The target is a Flavobacteriales protein annotated as "plasmid stabilization system".

Target sequence: MSYNVVYHTQVKNDVLRAKGWYKTKQSGLEKHFSAAVTDTIKALISNPFLFEVKYKTVRTAYTAVFPYAVHYHVNEETKTITVLGVFHTALSPENWLKRQ

Starting antibody Fv, with heavy (H:) and light (L:) chains each numbered sequentially: VH: EVQLVESGGGLVQPGGSLKLSCAASGFDFSYFWMNWVRQAPGKGLEWVARILTKSASYDTYYADSVKDRFTISRDDSKNTAYLQMNNLKTEDTAVYYCARDMVYNLANFDYWGQGTLVTVSS VL: QTVVTQEPSLTVSPGGTVTLTCGSSTGIDGFILTANWVQQKPGQAPRGLIGSTSNRVSGTPARFSGSLLGGKAALTLSGVQPEDEAEYYCLLNYVSGMVFGGGTKLTVL

The predicted pose of the binder on its target:
């Protein structure tokens, strides 16, 4: 059984901000970052329970190489995965908690 | 459970070739970057090669010590990564590990294989 | 060429606290370039401990913690156990590859 996937309205901006920053550091790095985020999301969709709960009901799935995590939760009743944000692993918890 | 199983090691003469395989199970292999890392007897760990995913155009990278002699590849339909080693030298003697990227892990599993020994000797 | 530098060996008593460091010729900022830690016990394959400078891999005991200290990565073991006797490798994980340090042999006496 497949899950529906929905994204918090700010997720696109999370990714765009990070991509913009990586592009200033090295041309092409933003494409690898985008690919890593894409693969992380595909991995968590293929097995939503693969990654551990980090806080409350929110799970975190880390990207390859880049110090970023996809924050998400699973509603079993509605079979819905909600992607809450794409955050740097050093970011203060205050920034994650706003997304609920 | 996540498993990585290396195979294809053995004894080979200098100038010879070997192809190593890394069979993966317990995770969706197609979404993970894969690496080969080697360890010469009594020495430390040395990164050898990396292959990215389809999302990153299967980009490959190599350590300078092996560039132009080794080729990393993957077959996502077989959940397997490969290391083709040509023109082998005695300094290539090592245990070769395949490894999934270290940033994240499945619960209760090491994302390193057990290793396969390559001996290059006259 | 990036060089990753670690203490060759350290000794700690059971129950003690020890910090292993990892320096890079290009620096470690925790934003672009993060450090990762791998444990290897004699006769065994390596195992990941810490990724992204401070994130424990699943199954890593809570007594292991990773951090940044003055531009170096640090692995701190608090309440060291005899089974923590091992070699510990720091590595920097670039898109273009990995760079391993020489490893720190930790002796628990």
């Amino acid at each position: 059984m497949s899950y529906n996937v929905v994204y918090h309205t700010q997720v696109k901006n999370d990714v765009l901000r990070a991509k913009g920053w990586y592009k200033t550091k090295q041309s092409g790095l933003e494409k690898h970052f985008s690919a890593a985020v894409t693969d992380t999301i595909k991995a968590l969709i293929s097995n939503p329970f693969l990654f551990e709960v980090k806080y409350k009901t929110v799970r975190t799935a880390y990207t390859a190489v880049f110090p970023y995590a996809v924050h998400y939760h699973v509603n079993e009743e509605t079979k819905t995965i909600t992607v809450l944000g794409v955050f740097h692993t050093a970011l203060s918890p205050e920034n994650w908690l706003k997304r609920q | 459970e996540v498993q990585l199983v290396e195979s294809g090691g053995g004894l080979v003469q200098p100038g010879g070739s070997l192809k190593l395989s890394c069979a993966a199970s317990g995770f969706d292999f197609s979404y993970f970057w894969m690496n080969w890392v080697r360890q010469a007897p009594g020495k430390g760990l040395e990164w050898v090669a990396r292959i990215l995913t389809k999302s990153a155009s299967y980009d490959t990278y190599y350590a300078d010590s092996v560039k132009d002699r080794f080729t990393i590849s993957r077959d996502d339909s077989k959940n397997t990564a490969y290391l083709q080693m040509n023109n082998l030298k005695t300094e290539d003697t090592a245990v070769y590990y395949c490894a999934r990227d270290m940033v994240y892990n499945l619960a209760n599993f090491d994302y390193w294989g057990q290793g396969t020994l390559v001996t290059v000797s006259s | 060429q990036t060089v990753v530098t670690q203490e060759p060996s350290l000794t700690v008593s059971p129950g003690g606290t020890v910090t292993l460091t990892c320096g890079s010729s290009t620096g470690i900022d925790g934003f672009i370039l993060t450090a990762n830690w791998v444990q290897q016990k004699p006769g065994q394959a390596p195992r990941g401990l810490i990724g992204s400078t401070s994130n424990r891999v699943s199954g890593t005991p809570a007594r292991f913690s990773g951090s940044l200290l003055g531009g170096k990565a640090a692995l701190t073991l608090s309440g060291v156990q005899p089974e923590d006797e091992a070699e510990y490798y720091c590595l920097l994980n670039y898109v273009s590859g990995m760079v391993f340090g020489g490893g720190t042999k930790l002796t628990v006496l």

All structures and binding effects described here are predicted by computation; none is measured in a laboratory.

## Round 1: H:Y104T and L:N55H

Together, H:Y104T and L:N55H are predicted to be tolerated, ranking about level with the starting design. Both original residues touch target Y62: H:Y104 in CDR-H3 rests against it, and L:N55 in CDR-L2 both packs against it and forms a hydrogen bond. The smaller threonine only grazes target L50, while the histidine turns to target T89, contacting it and bonding to its backbone. The gain at T89 may offset the loss at Y62. The starting design remains the parent, the best design so far, on which the next change is made.

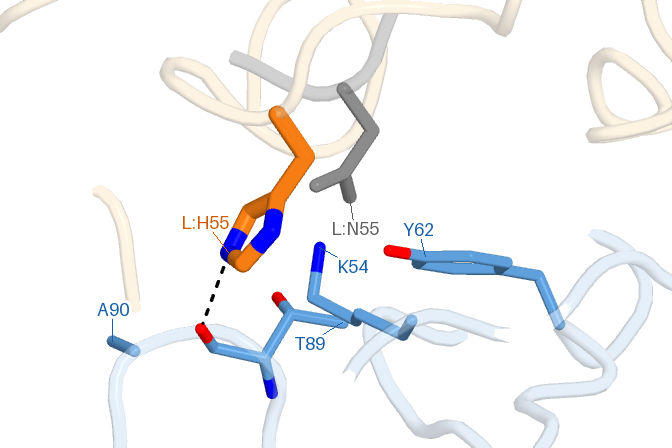
L:N55H is shown with target K54, Y62, T89 and A90, with the old side chain gray, the new one orange and target residues blue. Here and below, any dashes link polar atoms that lie close in one sampled model; the text counts only contacts that most of the models share.

## Round 2: L:F31E

L:F31E ranks lower than the parent and is dropped. The phenylalanine in CDR-L1 lies against target H88, whereas glutamate makes only glancing contact with target W21, Y22, P67 and H88. A carboxylate is costly to pull out of water, and this largely aromatic patch probably offers it too little in return.

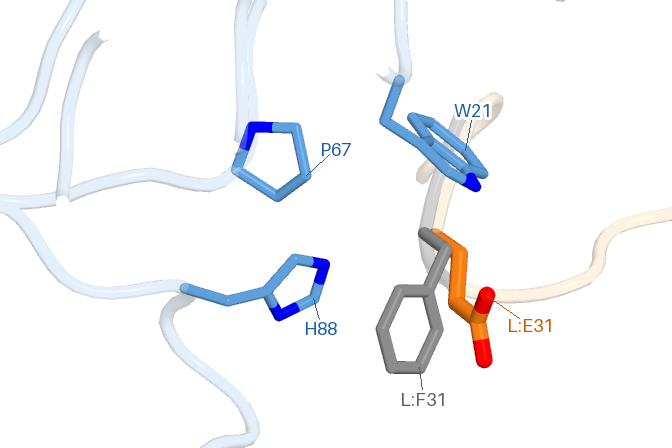
L:F31E is shown beside target W21, P67 and H88.

## Round 3: H:A107G

H:A107G leaves the ranking about where it is. This CDR-H3 alanine has no consistent contact with the target, and glycine merely brushes target E52. Elsewhere, H:F27 and H:F32 come to rest on target L50, while L:N55 stops packing against target Y62. The methyl group seems to matter little overall, and the parent is kept.

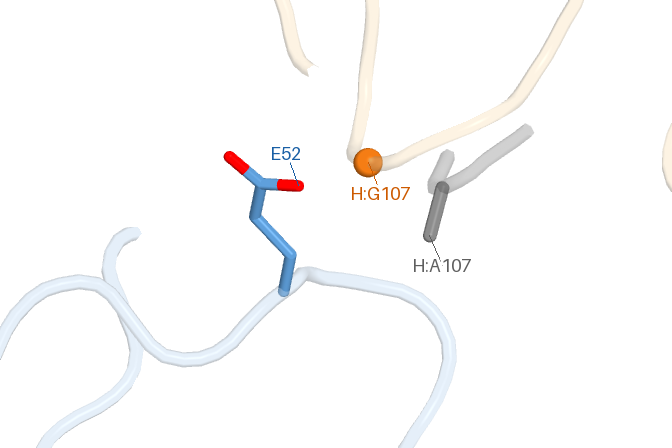
H:A107G is shown near target E52, with the old binder laid onto the new pose.

## Round 4: L:N55I

L:N55I is predicted to be advantageous and enters the parent. This CDR-L2 position gives up its hydrogen bond to target Y62, but isoleucine still packs against that tyrosine and also reaches target T89. A branched hydrocarbon plausibly suits the aromatic ring and the threonine methyl group better than an amide does. An interface hydrogen bond often just replaces one to water, so trading it for nonpolar contact can pay.

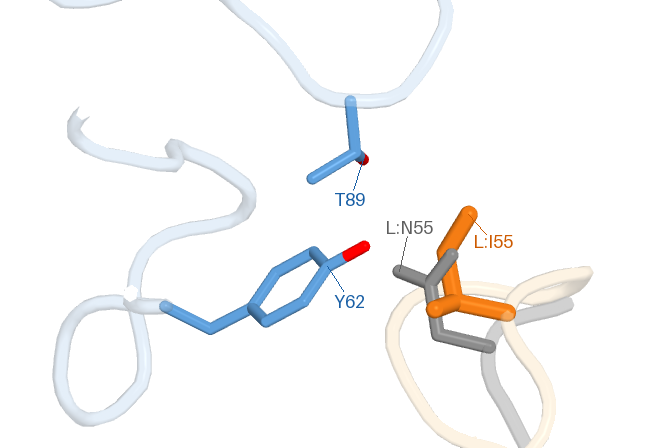
L:N55I is shown with target Y62 and T89.

## Round 5: H:D28P

With H:D28P the design ranks higher, and the change is carried forward. The aspartate in CDR-H1 hardly reaches target S46; proline settles against target A43 and L50. Its nonpolar ring is a likely better match for these aliphatic side chains than a charged group. Proline also restricts the backbone and might steady the loop, although the contacts cannot show that.

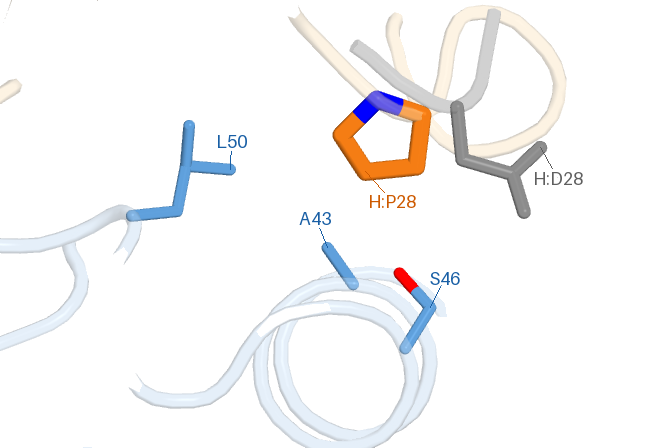
H:D28P is shown beside target A43, S46 and L50.

## Round 6: H:N108P and L:F31N

The combination of H:N108P and L:F31N is predicted to be damaging, so the parent stands. L:F31 packs against target H88 and bonds to it through its own backbone. The asparagine instead leans on target W21, makes a backbone hydrogen bond to target Y22 and also bonds to H88.

Position H:108 has no lasting target contact in either form, yet its CDR-H3 neighbours lose theirs: H:Y104 leaves target Y62, and H:N105 loses hydrogen bonds to the backbones of target E52 and T60. Proline may distort that loop, but this pair cannot assign the loss to either change.

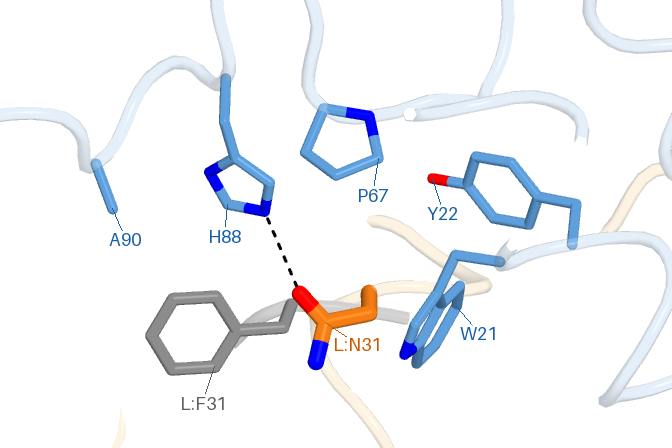
L:F31N is shown among target W21, Y22, P67, H88 and A90.

## Round 7: H:R50K

H:R50K is predicted to be tolerated, with no gain to justify replacing the parent. Arginine and lysine alike only skim target V65 from this position at the base of CDR-H2. Both are long and positively charged, so the swap probably preserves whatever the arginine supplies.

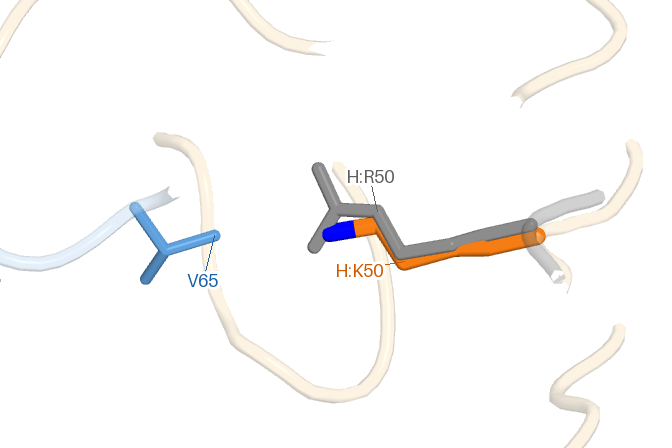
H:R50K is shown near target V65.

## Round 8: H:R50G and L:I32L

Pairing H:R50G with L:I32L gives a design that ranks far lower and is discarded. In the parent, H:R50 is at the edge of contact with target V65, and L:I32 in CDR-L1 sits against target W21 and K25. The variant cannot be placed reliably on the target, so there are no new contacts to interpret. Removing the whole arginine side chain is chemically more drastic than exchanging isoleucine for its isomer, but either could contribute.

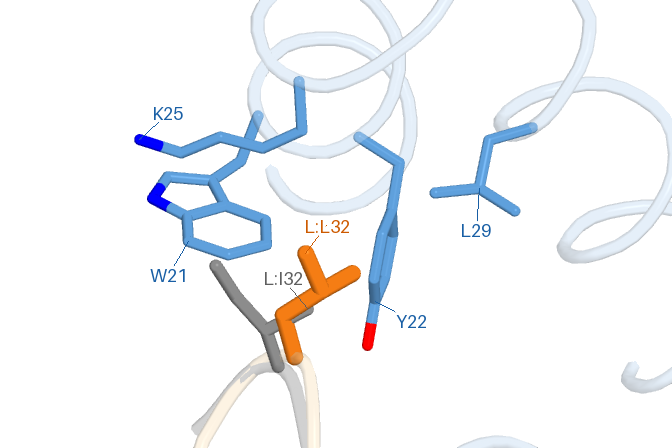
L:I32L is shown with target W21, Y22, K25 and L29.

## Round 9: L:S52G

L:S52G ranks about the same as the parent and is not adopted. The CDR-L2 serine touches target T89 and hydrogen-bonds to it, while glycine keeps no regular contact. That bond appears to be worth little, perhaps because water can satisfy the same groups equally well.

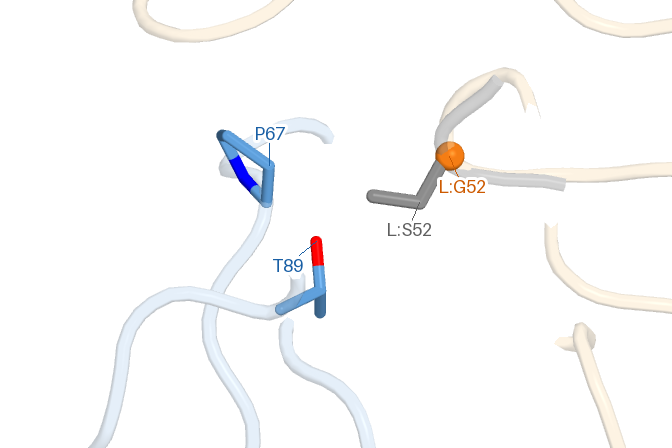
L:S52G is shown beside target P67 and T89.

## Round 10: L:F31N and L:L33P

Made together, L:F31N and L:L33P are predicted to be advantageous, and both join the parent. Position L:31 moves from target H88 to target Y22, where asparagine packs and forms a hydrogen bond. Position L:33 has no steady contact before or after. Between them, L:I32 shifts from target W21 and K25 to V65 and F66, and in CDR-L3, L:V95 picks up target L29.

This looks like a reshaping of CDR-L1, possibly with proline favoring a conformation that suits its neighbours. Since L:F31N also appears in the lower-ranked pair of round 6, and neither change is tested alone, the credit belongs to the combination.

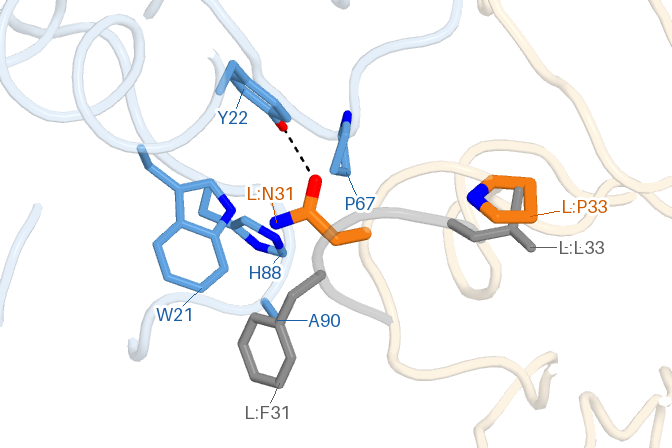
L:F31N and L:L33P are shown with target W21, Y22, P67, H88 and A90.

## Round 11: H:G26I and H:L52Y

H:G26I with H:L52Y is predicted to be severely damaging, and neither is kept. At the start of CDR-H1, isoleucine loses the glycine's faint contact with target L50. In CDR-H2, tyrosine presses on target H32, which leucine scarcely reaches. H:W33 also gains target A36, while L:I55 loses target T89. These modest shifts do not explain so large a drop; backbone strain from replacing glycine or crowding by the tyrosine are possible causes.

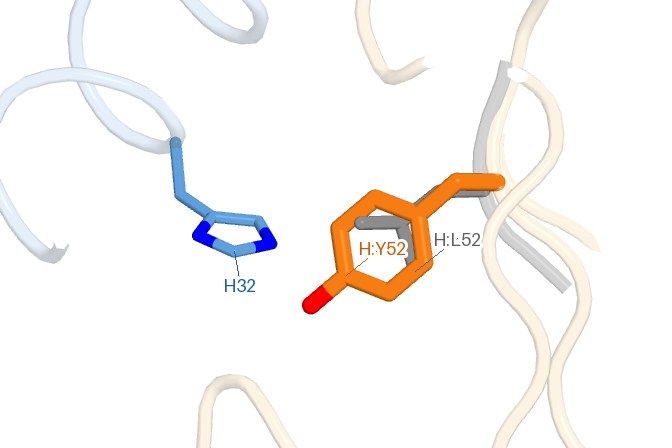
H:L52Y is shown beside target H32.

## Round 12: H:Y104A

H:Y104A is predicted to be tolerated and leaves the parent unchanged. The CDR-H3 tyrosine now lies against target F51, and alanine has no stable contact. L:S52 and L:I55 also lose their interactions with target T89, and L:V95 parts from target L29. The level ranking suggests, in line with round 1, that this large ring is dispensable.

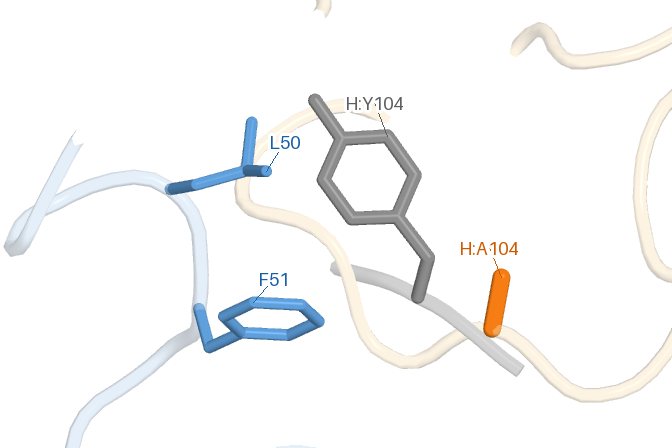
H:Y104A is shown with target L50 and F51.

## Round 13: H:R50L

H:R50L ranks far lower and is rejected. Leucine, like arginine, only grazes target V65, but the surrounding interface shifts. H:W33, H:Y61 and H:M102 gain packing against target A36, H32 and A64 respectively, while H:L106 loses target L50 and L:I32 loses target V65 and F66. Given that lysine is tolerated, a long, positive side chain may help organize the binding loops without much direct contact.

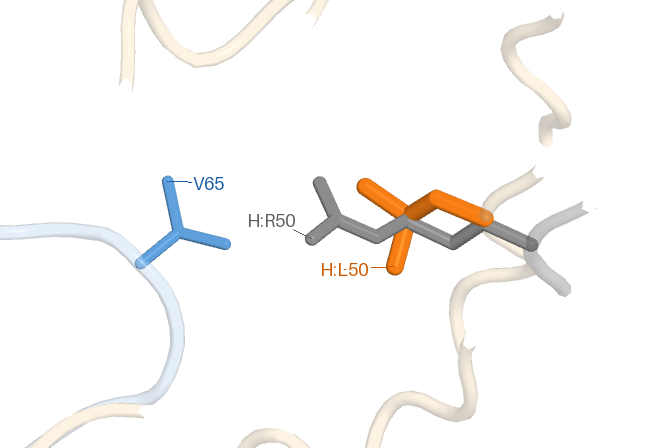
H:R50L is shown near target V65.

## Round 14: H:R50Y

H:R50Y is predicted to be strongly damaging, so arginine stays. Contact with target V65 remains marginal. H:W33 and H:Y61 again gain target A36 and H32, L:I32 again leaves target V65 and F66, and H:L106 swaps target L50 for Y62. Bulk and a hydroxyl group apparently cannot stand in for arginine, which strengthens the inference that positive charge matters here.

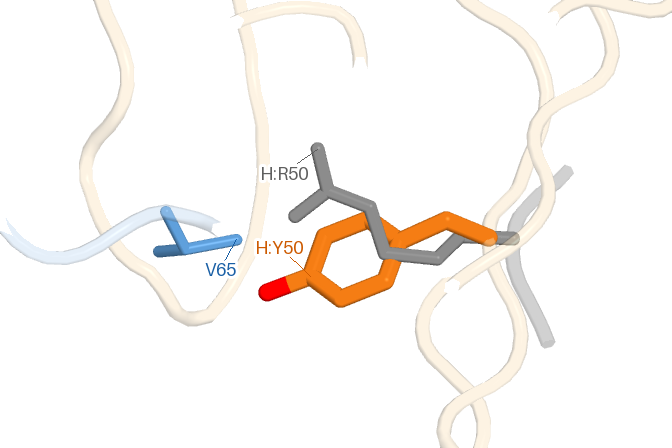
H:R50Y is shown beside target V65.

## Round 15: H:M102V and H:Y104P

The CDR-H3 pair H:M102V and H:Y104P ranks level with the parent, which is retained. Valine loses the methionine's light contact with target Y62, T63 and A64, and proline rests on target Y62 where tyrosine rests on F51. H:F32 gains target A43, and H:A107 forms a backbone-to-backbone hydrogen bond with target L50, while L:S52 loses its bond to target T89. The loop seems able to find a different arrangement of similar worth.

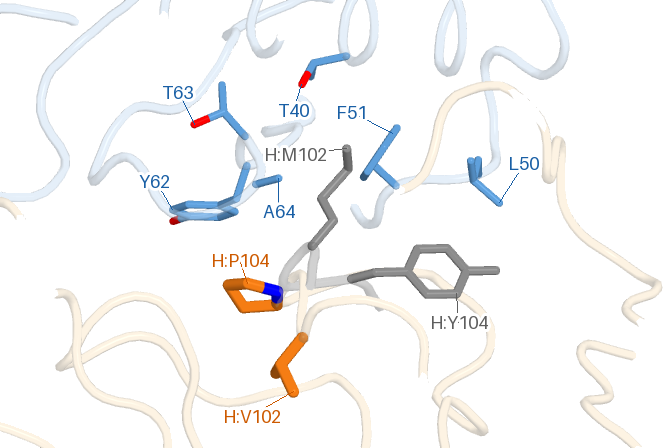
H:Y104P and H:M102V are shown with target T40, L50, F51, Y62, T63 and A64.

## Round 16: H:T53H and L:N31L

With H:T53H and L:N31L, the design ranks far lower and is set aside. Both original residues combine packing with a hydrogen bond: H:T53 in CDR-H2 with target D39, and L:N31 with target Y22. No dependable bound arrangement emerges for the variant. Histidine may be too bulky for the threonine's place, and a leucine side chain cannot hydrogen-bond, but the two effects cannot be separated.

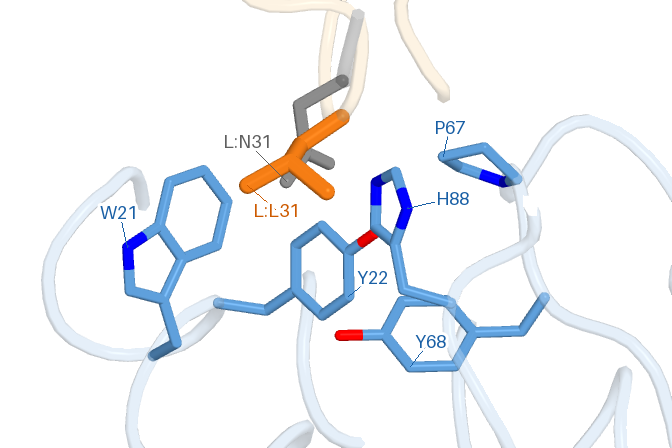
L:N31L is shown among target W21, Y22, P67, Y68 and H88.

## Round 17: H:M102F

H:M102F is predicted to be neutral and is not carried forward. Methionine brushes target Y62, T63 and A64, and phenylalanine brushes only T63 and A64; L:V95 also slips off target L29. The aromatic ring probably adds nothing because it finds no surface to lie closely against.

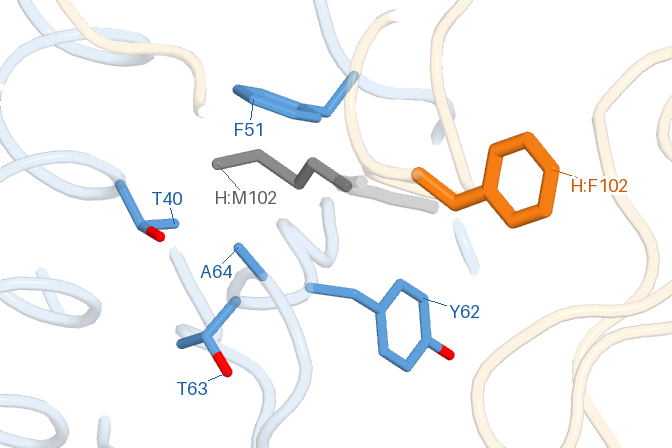
H:M102F is shown with target T40, F51, Y62, T63 and A64.

## Round 18: L:G30F and L:S52L

L:G30F and L:S52L are together predicted to be tolerated, without displacing the parent. Position L:30 keeps its hydrogen bond to target H88, which uses the binder's backbone and so needs no particular side chain. At L:52, leucine trades the serine's bond to target T89 for packing against target Y62, V65 and P67, while L:V95 loses target L29. The added nonpolar contact may simply balance these losses.

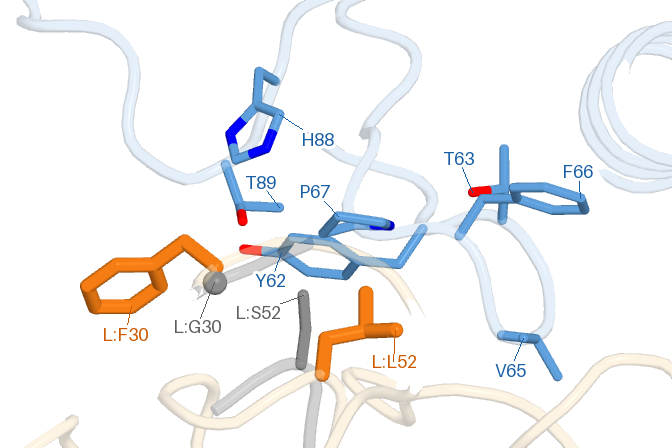
L:S52L and L:G30F are shown with target Y62, T63, V65, F66, P67, H88 and T89.

## The resulting design

The best design overall is the parent from round 10. It carries H:D28P, L:F31N, L:L33P and L:N55I, ranks far higher than the start and has a confidently predicted interface.

Final sequence: VH: EVQLVESGGGLVQPGGSLKLSCAASGFPFSYFWMNWVRQAPGKGLEWVARILTKSASYDTYYADSVKDRFTISRDDSKNTAYLQMNNLKTEDTAVYYCARDMVYNLANFDYWGQGTLVTVSS VL: QTVVTQEPSLTVSPGGTVTLTCGSSTGIDGNIPTANWVQQKPGQAPRGLIGSTSIRVSGTPARFSGSLLGGKAALTLSGVQPEDEAEYYCLLNYVSGMVFGGGTKLTVL

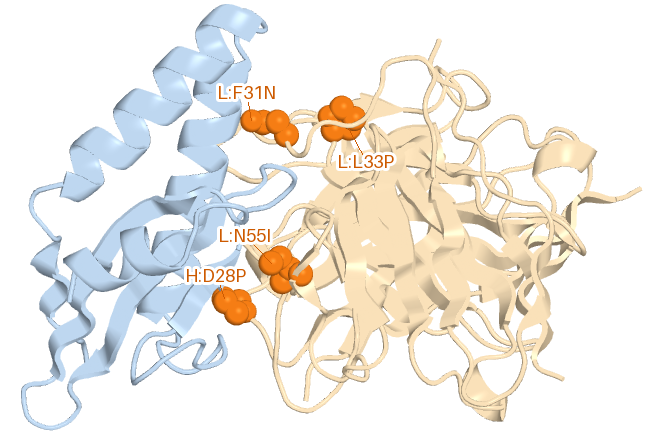
The whole final complex is shown with the target pale blue, the binder pale orange and side chains that differ from the start as orange spheres.

## What the predictions favor

The predictions favor compact nonpolar side chains at two sites: proline at H:28 against target A43 and L50, and isoleucine at L:55 against target Y62 and T89. In CDR-L1 they favor L:N31 and L:P33 as a pair, with the amide bonding to target Y22 and L:I32 on target V65 and F66. H:W33, L:T34 and L:V95 also cover the target's A64 to P67 loop, though they are never varied.

The polar side of the modelled interface uses small hydroxyl residues, H:T53 and H:S55, at target D39, and H:D59 and H:Y61 at target H32. None is tested alone, so keeping them is the cautious choice. Position H:50 appears to need arginine or lysine despite its minimal contact, whereas H:102, H:104, H:107 and L:52 accept the substitutions tried without benefit.

The predictions argue against an uncharged residue at H:50 and glutamate at L:31. They also disfavor the pairs H:N108P with L:F31N, H:G26I with H:L52Y, and H:T53H with L:N31L, without showing which member of each is responsible.